# Shaping a nanobody against archaeal elongation factor 1-beta

The target is elongation factor 1-beta from Archaea, possibly a single domain of it: MELNLAVNMRIMPEGVETDLNEIKEKLNGIVEKYGKVNSADAKPIAFGLKALEVVVLLNDKKGGTDEIQAEISKIFGVGEVDVTGMTLI

The starting nanobody, numbered sequentially along its chain, is: QLQLVESGGGLVQAGGSLRLSCTASGSPAFMGWFRQGPGKEREFVAVILIPLGRIYYVDSVKGRFTISRDNAKNTLYLQMNSLKSEDTAVYYCAASIGESTDEPEYWGKGTRVTVSS

Structure prediction before any mutation:
């Protein structure tokens, strides 16, 4: 199945001291049911606060965005998961 | 072009409370507070991510300081309870229209808080 959809997600931590690396480590296990993690990087948002910026590759016919978002939201230390963009590639 | 006007600083005894206000002339995406103690670097205190409504605090004030906002007045409040001498600082309101950097785009002039023992 072709991975032709790039979905950008932003994972907001629950607190300023949240370990973003522990969240990052759990992404592959969730995403592999639907596609692939293309990248996951900690980026500053504002005021010294950081979030994980994640790009997942999916098939646009198979989907999986909502399921991935919901499962990531259940990870300890995750405050919120936003889908920030989608691009056909 | 965003203006921030803060107020509410003063002298208070340790254990006491004080409420700071900051009014913005526009609609920032982030508003919050920084503080600079004597001889120290300016440090993050708290932020609200306005579209999301999420609030973050530095650990040293968590449970003692509370952010709230009056949307109609574009006013951010910082309720400071159980004040300690370590909270003595000039408190700066800060804001950004959107994300782009670690540092806020706009700053108030500051309001002084002195906590005496």
């Amino acid at each position: 199945m072709e991975l032709n959809l790039a979905v950008n997600m932003r994972i907001m931590p629950e607190g300023v001291e949240t370990d973003l690396n522990e969240i990052k480590e759990k992404l592959n296990g969730i995403v592999e049911k639907y596609g692939k993690v293309n990248s996951a990087d900690a980026k500053p948002i504002a005021f010294g606060l950081k979030a994980l910026e994640v790009v997942v590759l999916l098939n646009d016919k198979k989907g999986g965005t909502d399921e991935i978002q919901a499962e990531i939201s259940k990870i300890f230390g995750v405050g919120e998961v936003d889908v920030t963009g989608m691009t056909l590639i | 072009q965003l203006q921030l006007v803060e107020s509410g600083g003063g002298l208070v005894q340790a254990g006491g409370s004080l409420r700071l206000s900051c009014t913005a002339s526009g609609s920032p995406a982030f508003m919050g507070w920084f503080r600079q103690g004597p001889g120290k670097e300016r440090e993050f205190v708290a932020v609200i991510l306005i579209p999301l409504g999420r609030i973050y605090y530095v650990d040293s004030v968590k449970g003692r300081f509370t952010i709230s906002r009056d949307n109609a007045k574009n006013t951010l409040y910082l309720q400071m309870n159980s004040l300690k001498s370590e909270d003595t600082a000039v408190y700066y309101c800060a804001a950004s229209i959107g994300e782009s950097t670690d540092e806020p785009e706009y700053w108030g002039k500051g309001t002084r808080v002195t906590v005496s023992s």

Each binding outcome comes from a computed assessment of a predicted structure, so neither structures nor outcomes are measured.

## The framework and loops around target F47

Step 1 combines G32->R, R54->N and T101->K in the nanobody and is predicted to impair binding severely. Originally, binder G32 and T101 graze target F47, while binder R54 rests against target M12 and G79 and hydrogen-bonds to the target's P13 backbone. The variant has no reliable placement. Positive charges beside an aromatic patch may be unwelcome, but no substitution can be singled out. The start remains the working design.

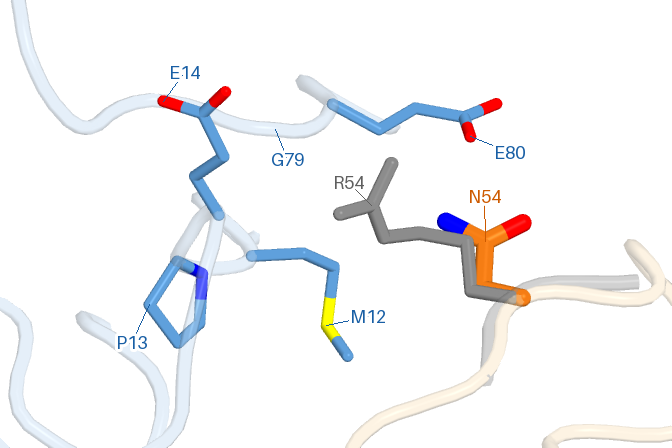
R54->N, overlaid on the earlier pose near target M12, P13 and G79, with the old side chain gray, the new one orange and target residues blue. Throughout, dashed lines are the polar contacts of just the one model drawn; only those that persist from model to model count as bonds in the text.

In step 2, S96->Y makes the modelled interaction weaker. The serine only brushes target F47, and with tyrosine the complex is uncertain. A large ring may not fit at this margin, and serine stays.

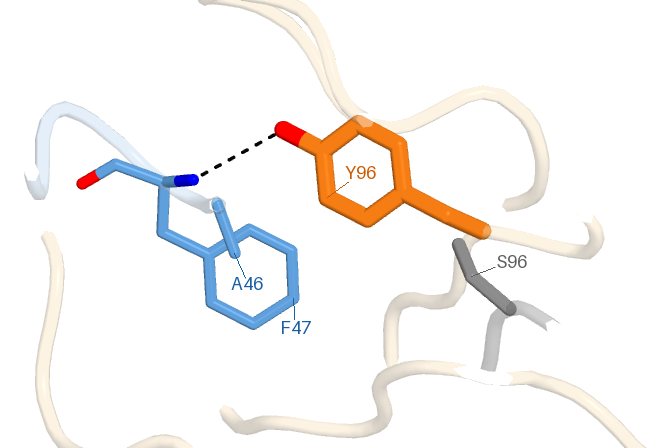
S96->Y beside target A46 and F47.

Step 3 tries G32->F, R54->M and S100->Y, which together are predicted to impair binding. Rings replace small residues that skim target F47 and I45, and a neutral chain replaces the arginine beside target M12. No dependable structure emerges to show which change matters, and all are dropped.

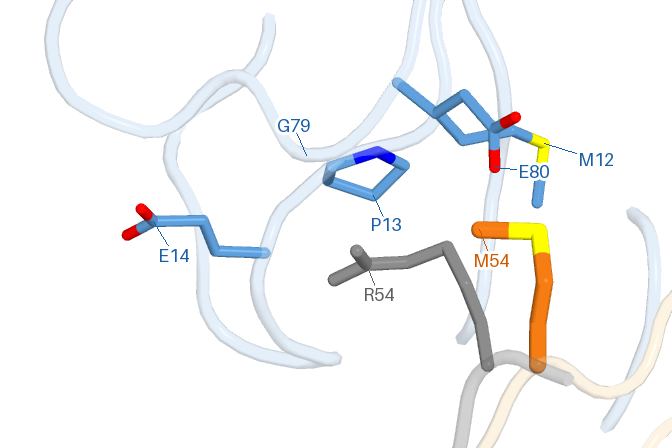
R54->M near target M12, P13, G79 and E80.

Step 4, F30->L, is predicted to improve binding. Phenylalanine lies against target I45, A46 and F47, whereas leucine keeps only the latter two. Binder V47 and L49 now reach target A46, although binder A94 loses its packing against target F47. The smaller hydrophobic side chain may let its neighbours settle closer. L30 enters the working design.

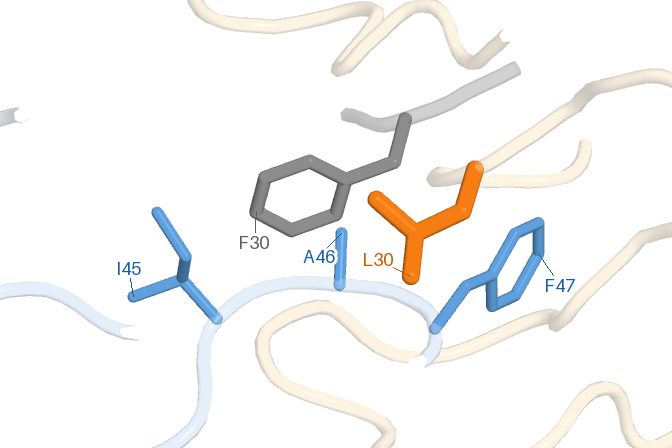
F30->L against target I45, A46 and F47.

## The target's P13 region and F47 loop

With L49->I and Y56->L in step 5, the modelled interaction gets weaker. Binder I49 keeps target A46 but loses target I45. Binder Y56 covers target P13 through V16 and L49 and hydrogen-bonds to the P13 backbone; leucine reaches only target L49. New salt bridges, from binder R54 to target D82 and binder K62 to target E14, apparently cannot offset the lost packing and backbone bonds. Neither substitution is kept.

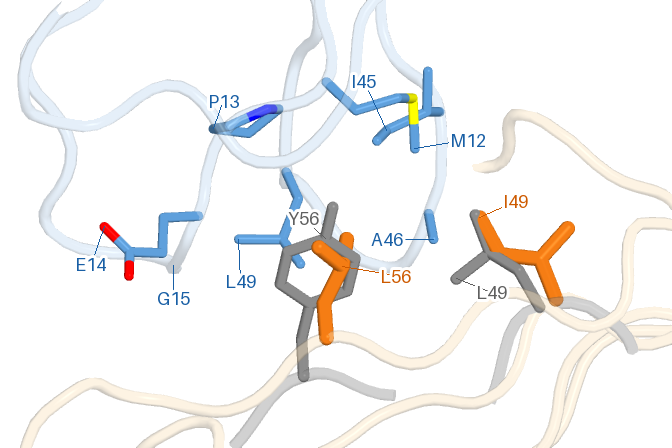
Y56->L and L49->I with target P13, E14, G15, I45, A46 and L49.

Step 6 makes E105->D alone and is predicted to impair binding. Neither acid touches the target steadily, so direct contacts do not explain this. Elsewhere, binder A94 regains target F47, but binder R54 and D102 lose hydrogen bonds to the target backbone at P13 and F47, suggesting an indirect effect. The working design is unchanged.

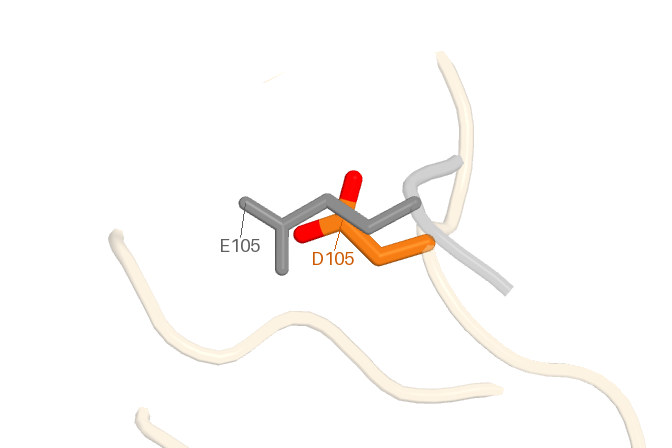
E105->D, with no target residue near enough to draw.

V47->I, in step 7, makes the modelled interaction much weaker. The binder's valine sits against target A46 and F47, and with isoleucine the nanobody cannot be placed confidently. Isoleucine adds just one methylene group, which suggests very little spare room here. Valine is retained.

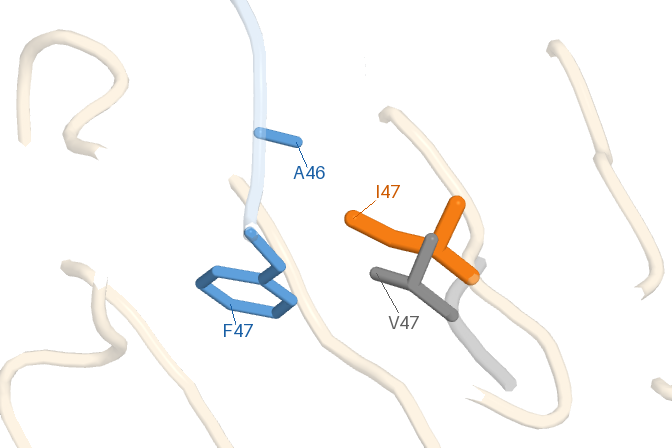
Binder V47->I next to target A46 and F47.

Step 8 pairs R54->E with Y56->V, and predicted binding falls sharply. In the working design, R54 forms a salt bridge with target E80 and, like Y56, hydrogen-bonds to the target's P13 backbone. The variant's pose is unresolved, but glutamate could repel target E80, and valine has neither tyrosine's reach nor its hydroxyl. The pair is discarded.

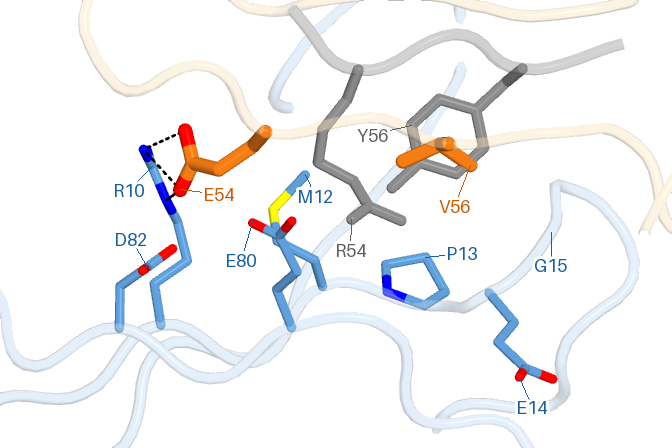
Y56->V and R54->E near target M12, P13, E14, G15 and E80.

Step 9 brings together V47->Y, R54->M and A94->F, and is predicted to impair binding greatly. Binder V47 presses against target F47, and binder A94 lies at that ring's edge. Two added aromatics might crowd it, while methionine cannot keep the salt bridge to target E80. No trustworthy complex separates these effects, and nothing carries forward.

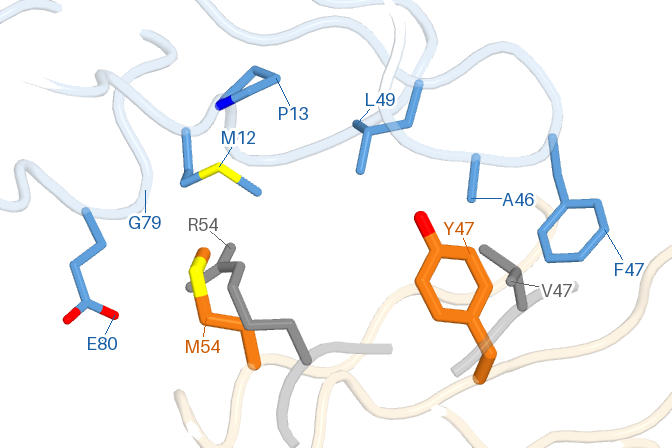
R54->M and V47->Y with target M12, A46, F47 and E80.

## The binding loops along target P44 to G48 and M12

In step 10, T101->W and D102->W leave the modelled interaction far weaker. Both original residues pair their backbones with target F47, and D102 also bonds to target G48 and touches target P44. The variant finds no convincing position. Backbone pairing depends on loop shape, which adjacent tryptophans could distort, and neither is adopted.

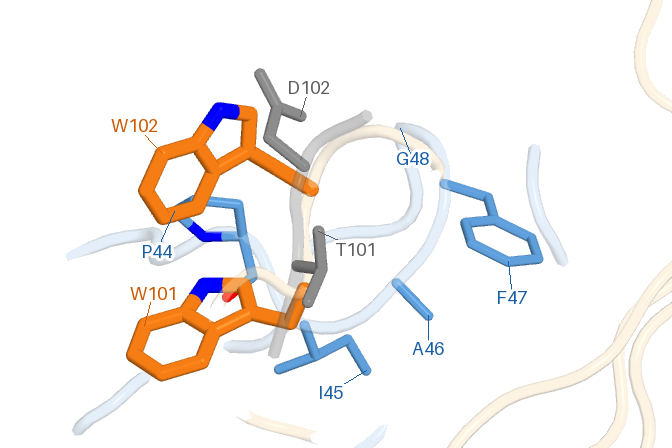
T101->W and D102->W along target P44 through G48.

Step 11 introduces L49->G, R54->K and P104->V, with a large predicted loss of binding. Glycine removes the side chain that meets target I45 and A46, lysine alters the group facing target E80, and valine replaces a rigid proline against target F47. The new contacts cannot be established, so the cause stays open and the working design stands.

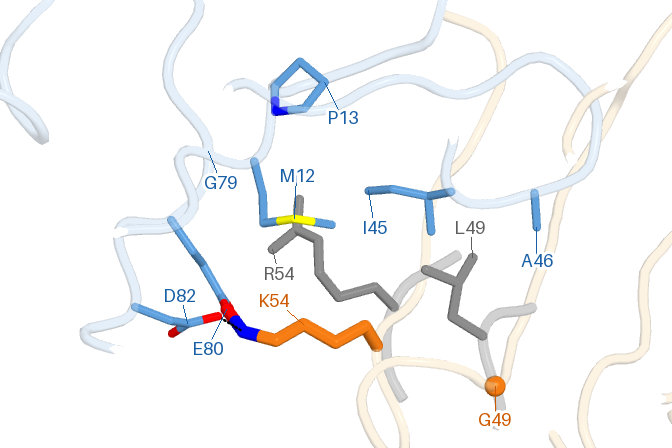
R54->K and L49->G near target M12, I45, A46 and E80.

R54->K and P104->W, in step 12, are predicted to impair binding heavily. Lysine keeps the charge near target E80 but lacks arginine's broad hydrogen-bonding group. Tryptophan adds bulk beside target F47 and removes proline's restraint on the loop. Either could account for the uncertain pose, and both are set aside.

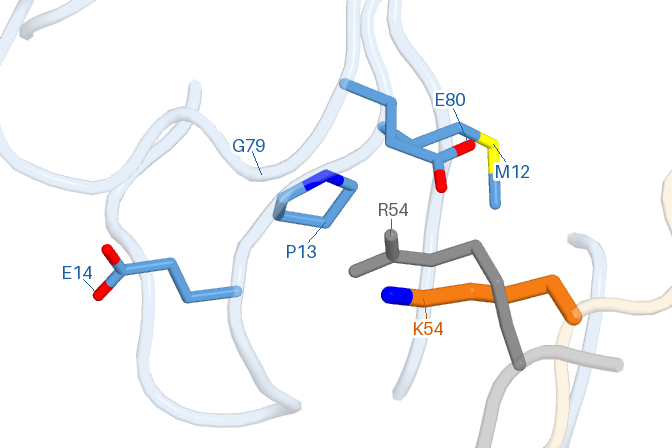
R54->K beside target M12, P13 and E80.

Step 13 combines S100->F with E105->D, and the modelled interaction gets stronger. Serine offers a backbone hydrogen bond to target I45, whereas phenylalanine lies against target R10 and I45. Binder T101 also gains a backbone bond to target A46, while D105 still has no stable contact.

Because E105->D alone weakens predicted binding on the same background in step 6, the gain points to F100. Its ring plausibly suits both isoleucine and the long side chain of arginine. Both substitutions join the working design.

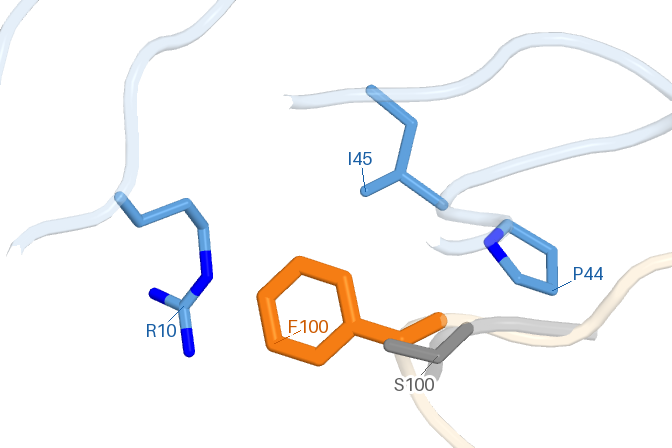
S100->F with target R10, P44 and I45.

Step 14 applies L30->F, F100->Y and P104->Y, and predicted binding drops steeply. This reverses step 4, adds a hydroxyl to the ring on target R10 and I45, and replaces the proline against target F47. Crowding is plausible, though there is no reliable structure to confirm it. The set is not kept.

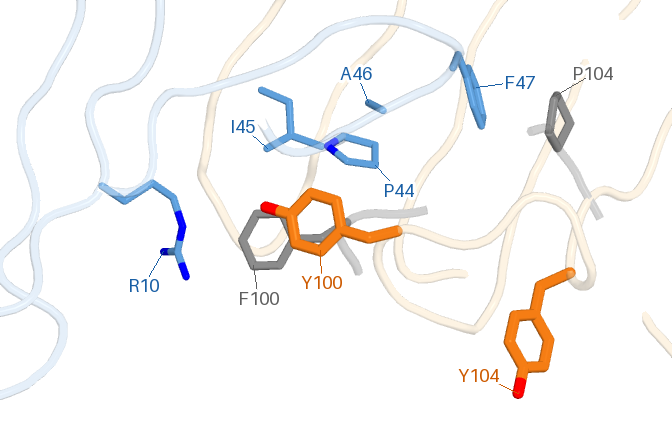
F100->Y and P104->Y, overlaid on the earlier pose near target R10, I45 and F47.

## Across the face from target M12 to F47

Step 15, with L30->N, R54->M and G98->E, is predicted to improve binding. Asparagine keeps leucine's contacts with target A46 and F47. Methionine gives up arginine's salt bridge and hydrogen bond but lies against target M12 and E80, and binder E98 makes no lasting contact.

Elsewhere, binder V47 and L49 release target A46, and binder T101 loses its backbone bond to target F47. Methionine may suit the nonpolar target M12, but the contacts do not readily explain the gain or assign it to one substitution. All three enter the working design.

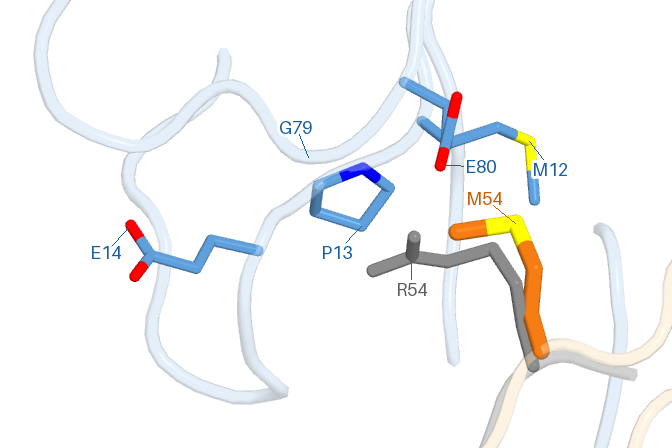
R54->M among target M12, P13, G79 and E80.

With Y56->W and F100->H in step 16, the modelled interaction becomes much weaker. Binder Y56 hydrogen-bonds to the target's P13 backbone, and binder F100 covers target R10 and I45. Their replacements give no settled pose and are dropped. Tryptophan lacks the hydroxyl and histidine is smaller and more polar, so aromatic character alone seems insufficient at one or both sites.

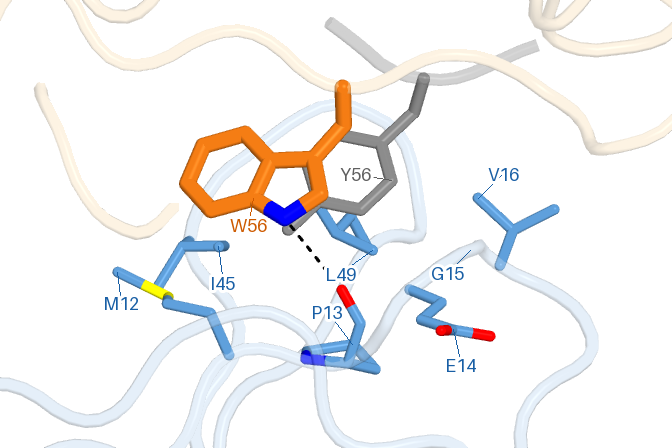
Y56->W near target P13 through V16 and L49.

Step 17 makes M31->L, G32->L and A94->M, which are predicted to impair binding markedly. Binder L31 loses a glancing contact with target F47, L32 only skims the target, and M94 loses alanine's packing. Binder N30, F44 and V47 also come away from target F47, although binder L49 gains target I45. Added bulk probably displaces the target's ring from its seat. The working design stays as it is.

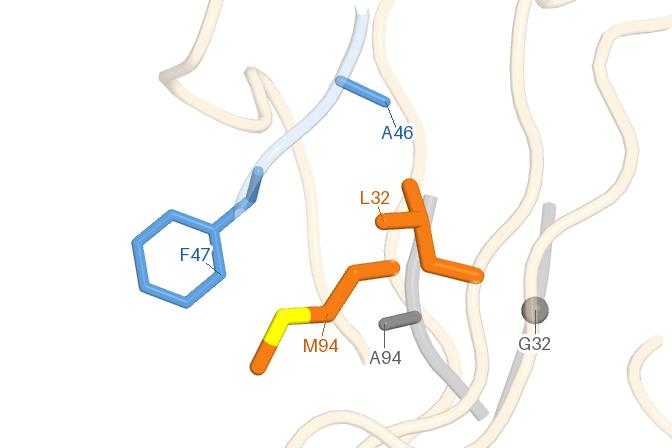
G32->L and A94->M around target A46 and F47.

In step 18, N30->H, T101->G and D102->E greatly weaken the modelled interaction. Histidine retains target A46 and F47, and glycine adds a backbone bond to target I45. However, binder E102 lacks the bond to target G48, and binder F100 loses both target R10 and its own bond to target I45. The loop may have shifted to a less favorable alignment, and none of these substitutions is retained.

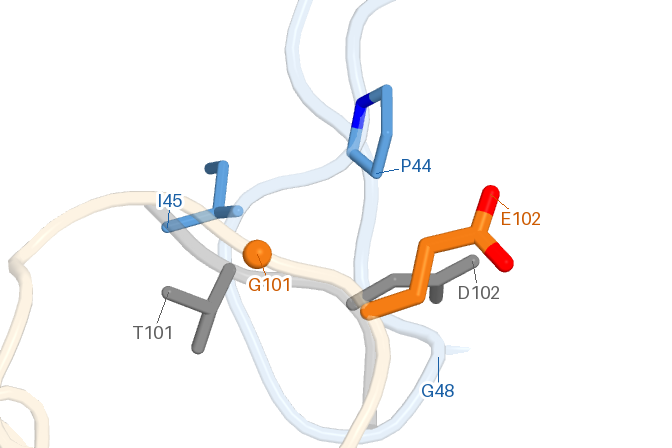
D102->E and T101->G beside target P44, I45 and G48.

Step 19 tests Y56->P and F100->V, and is predicted to impair binding severely. Proline cannot reproduce tyrosine's hydrogen bond to target P13, and valine offers less surface than phenylalanine to target R10 and I45. With no credible pose, these explanations remain inferences. The pair is discarded.

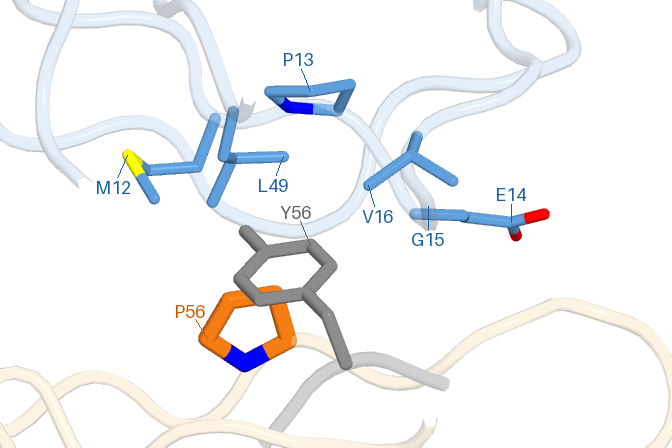
Y56->P near target P13, E14, G15 and L49.

## The whole interface

The best design overall carries F30->N, R54->M, G98->E, S100->F and E105->D, and is predicted to bind far better than the start, with a confidently modelled interface.

Its sequence is: QLQLVESGGGLVQAGGSLRLSCTASGSPANMGWFRQGPGKEREFVAVILIPLGMIYYVDSVKGRFTISRDNAKNTLYLQMNSLKSEDTAVYYCAASIEEFTDEPDYWGKGTRVTVSS

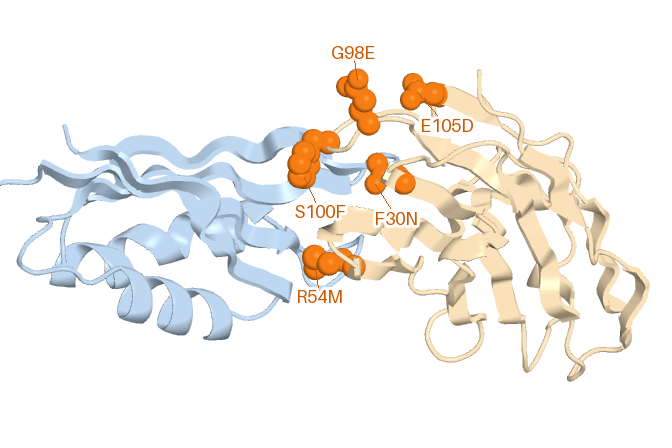
The final complex, with the target pale blue, the binder pale orange and side chains that differ from the start as orange spheres.

The predictions favor a close-fitting seat for target F47, built from binder N30, F34, F44, V47, A94 and P104. Binder position 30 does better with a medium-sized side chain than with phenylalanine, and position 47 prefers valine even to isoleucine. Variants that enlarge binder G32, A94 or S96, or replace P104, all fare worse, though only S96 is tested alone.

Alongside that seat, they favor phenylalanine at binder position 100 against target R10 and I45, with binder residues 100 to 102 pairing their backbones along target I45 to G48. Keeping T101 and D102 appears safer than adding bulk or flexibility there.

Near target M12 and P13, they favor tyrosine at binder position 56, offering both a ring and a hydrogen bond, while position 54 accommodates the long chain of methionine or arginine. The changes to avoid are those that crowd target F47, disturb the backbone pairing, or give up the tyrosine's contacts for salt bridges.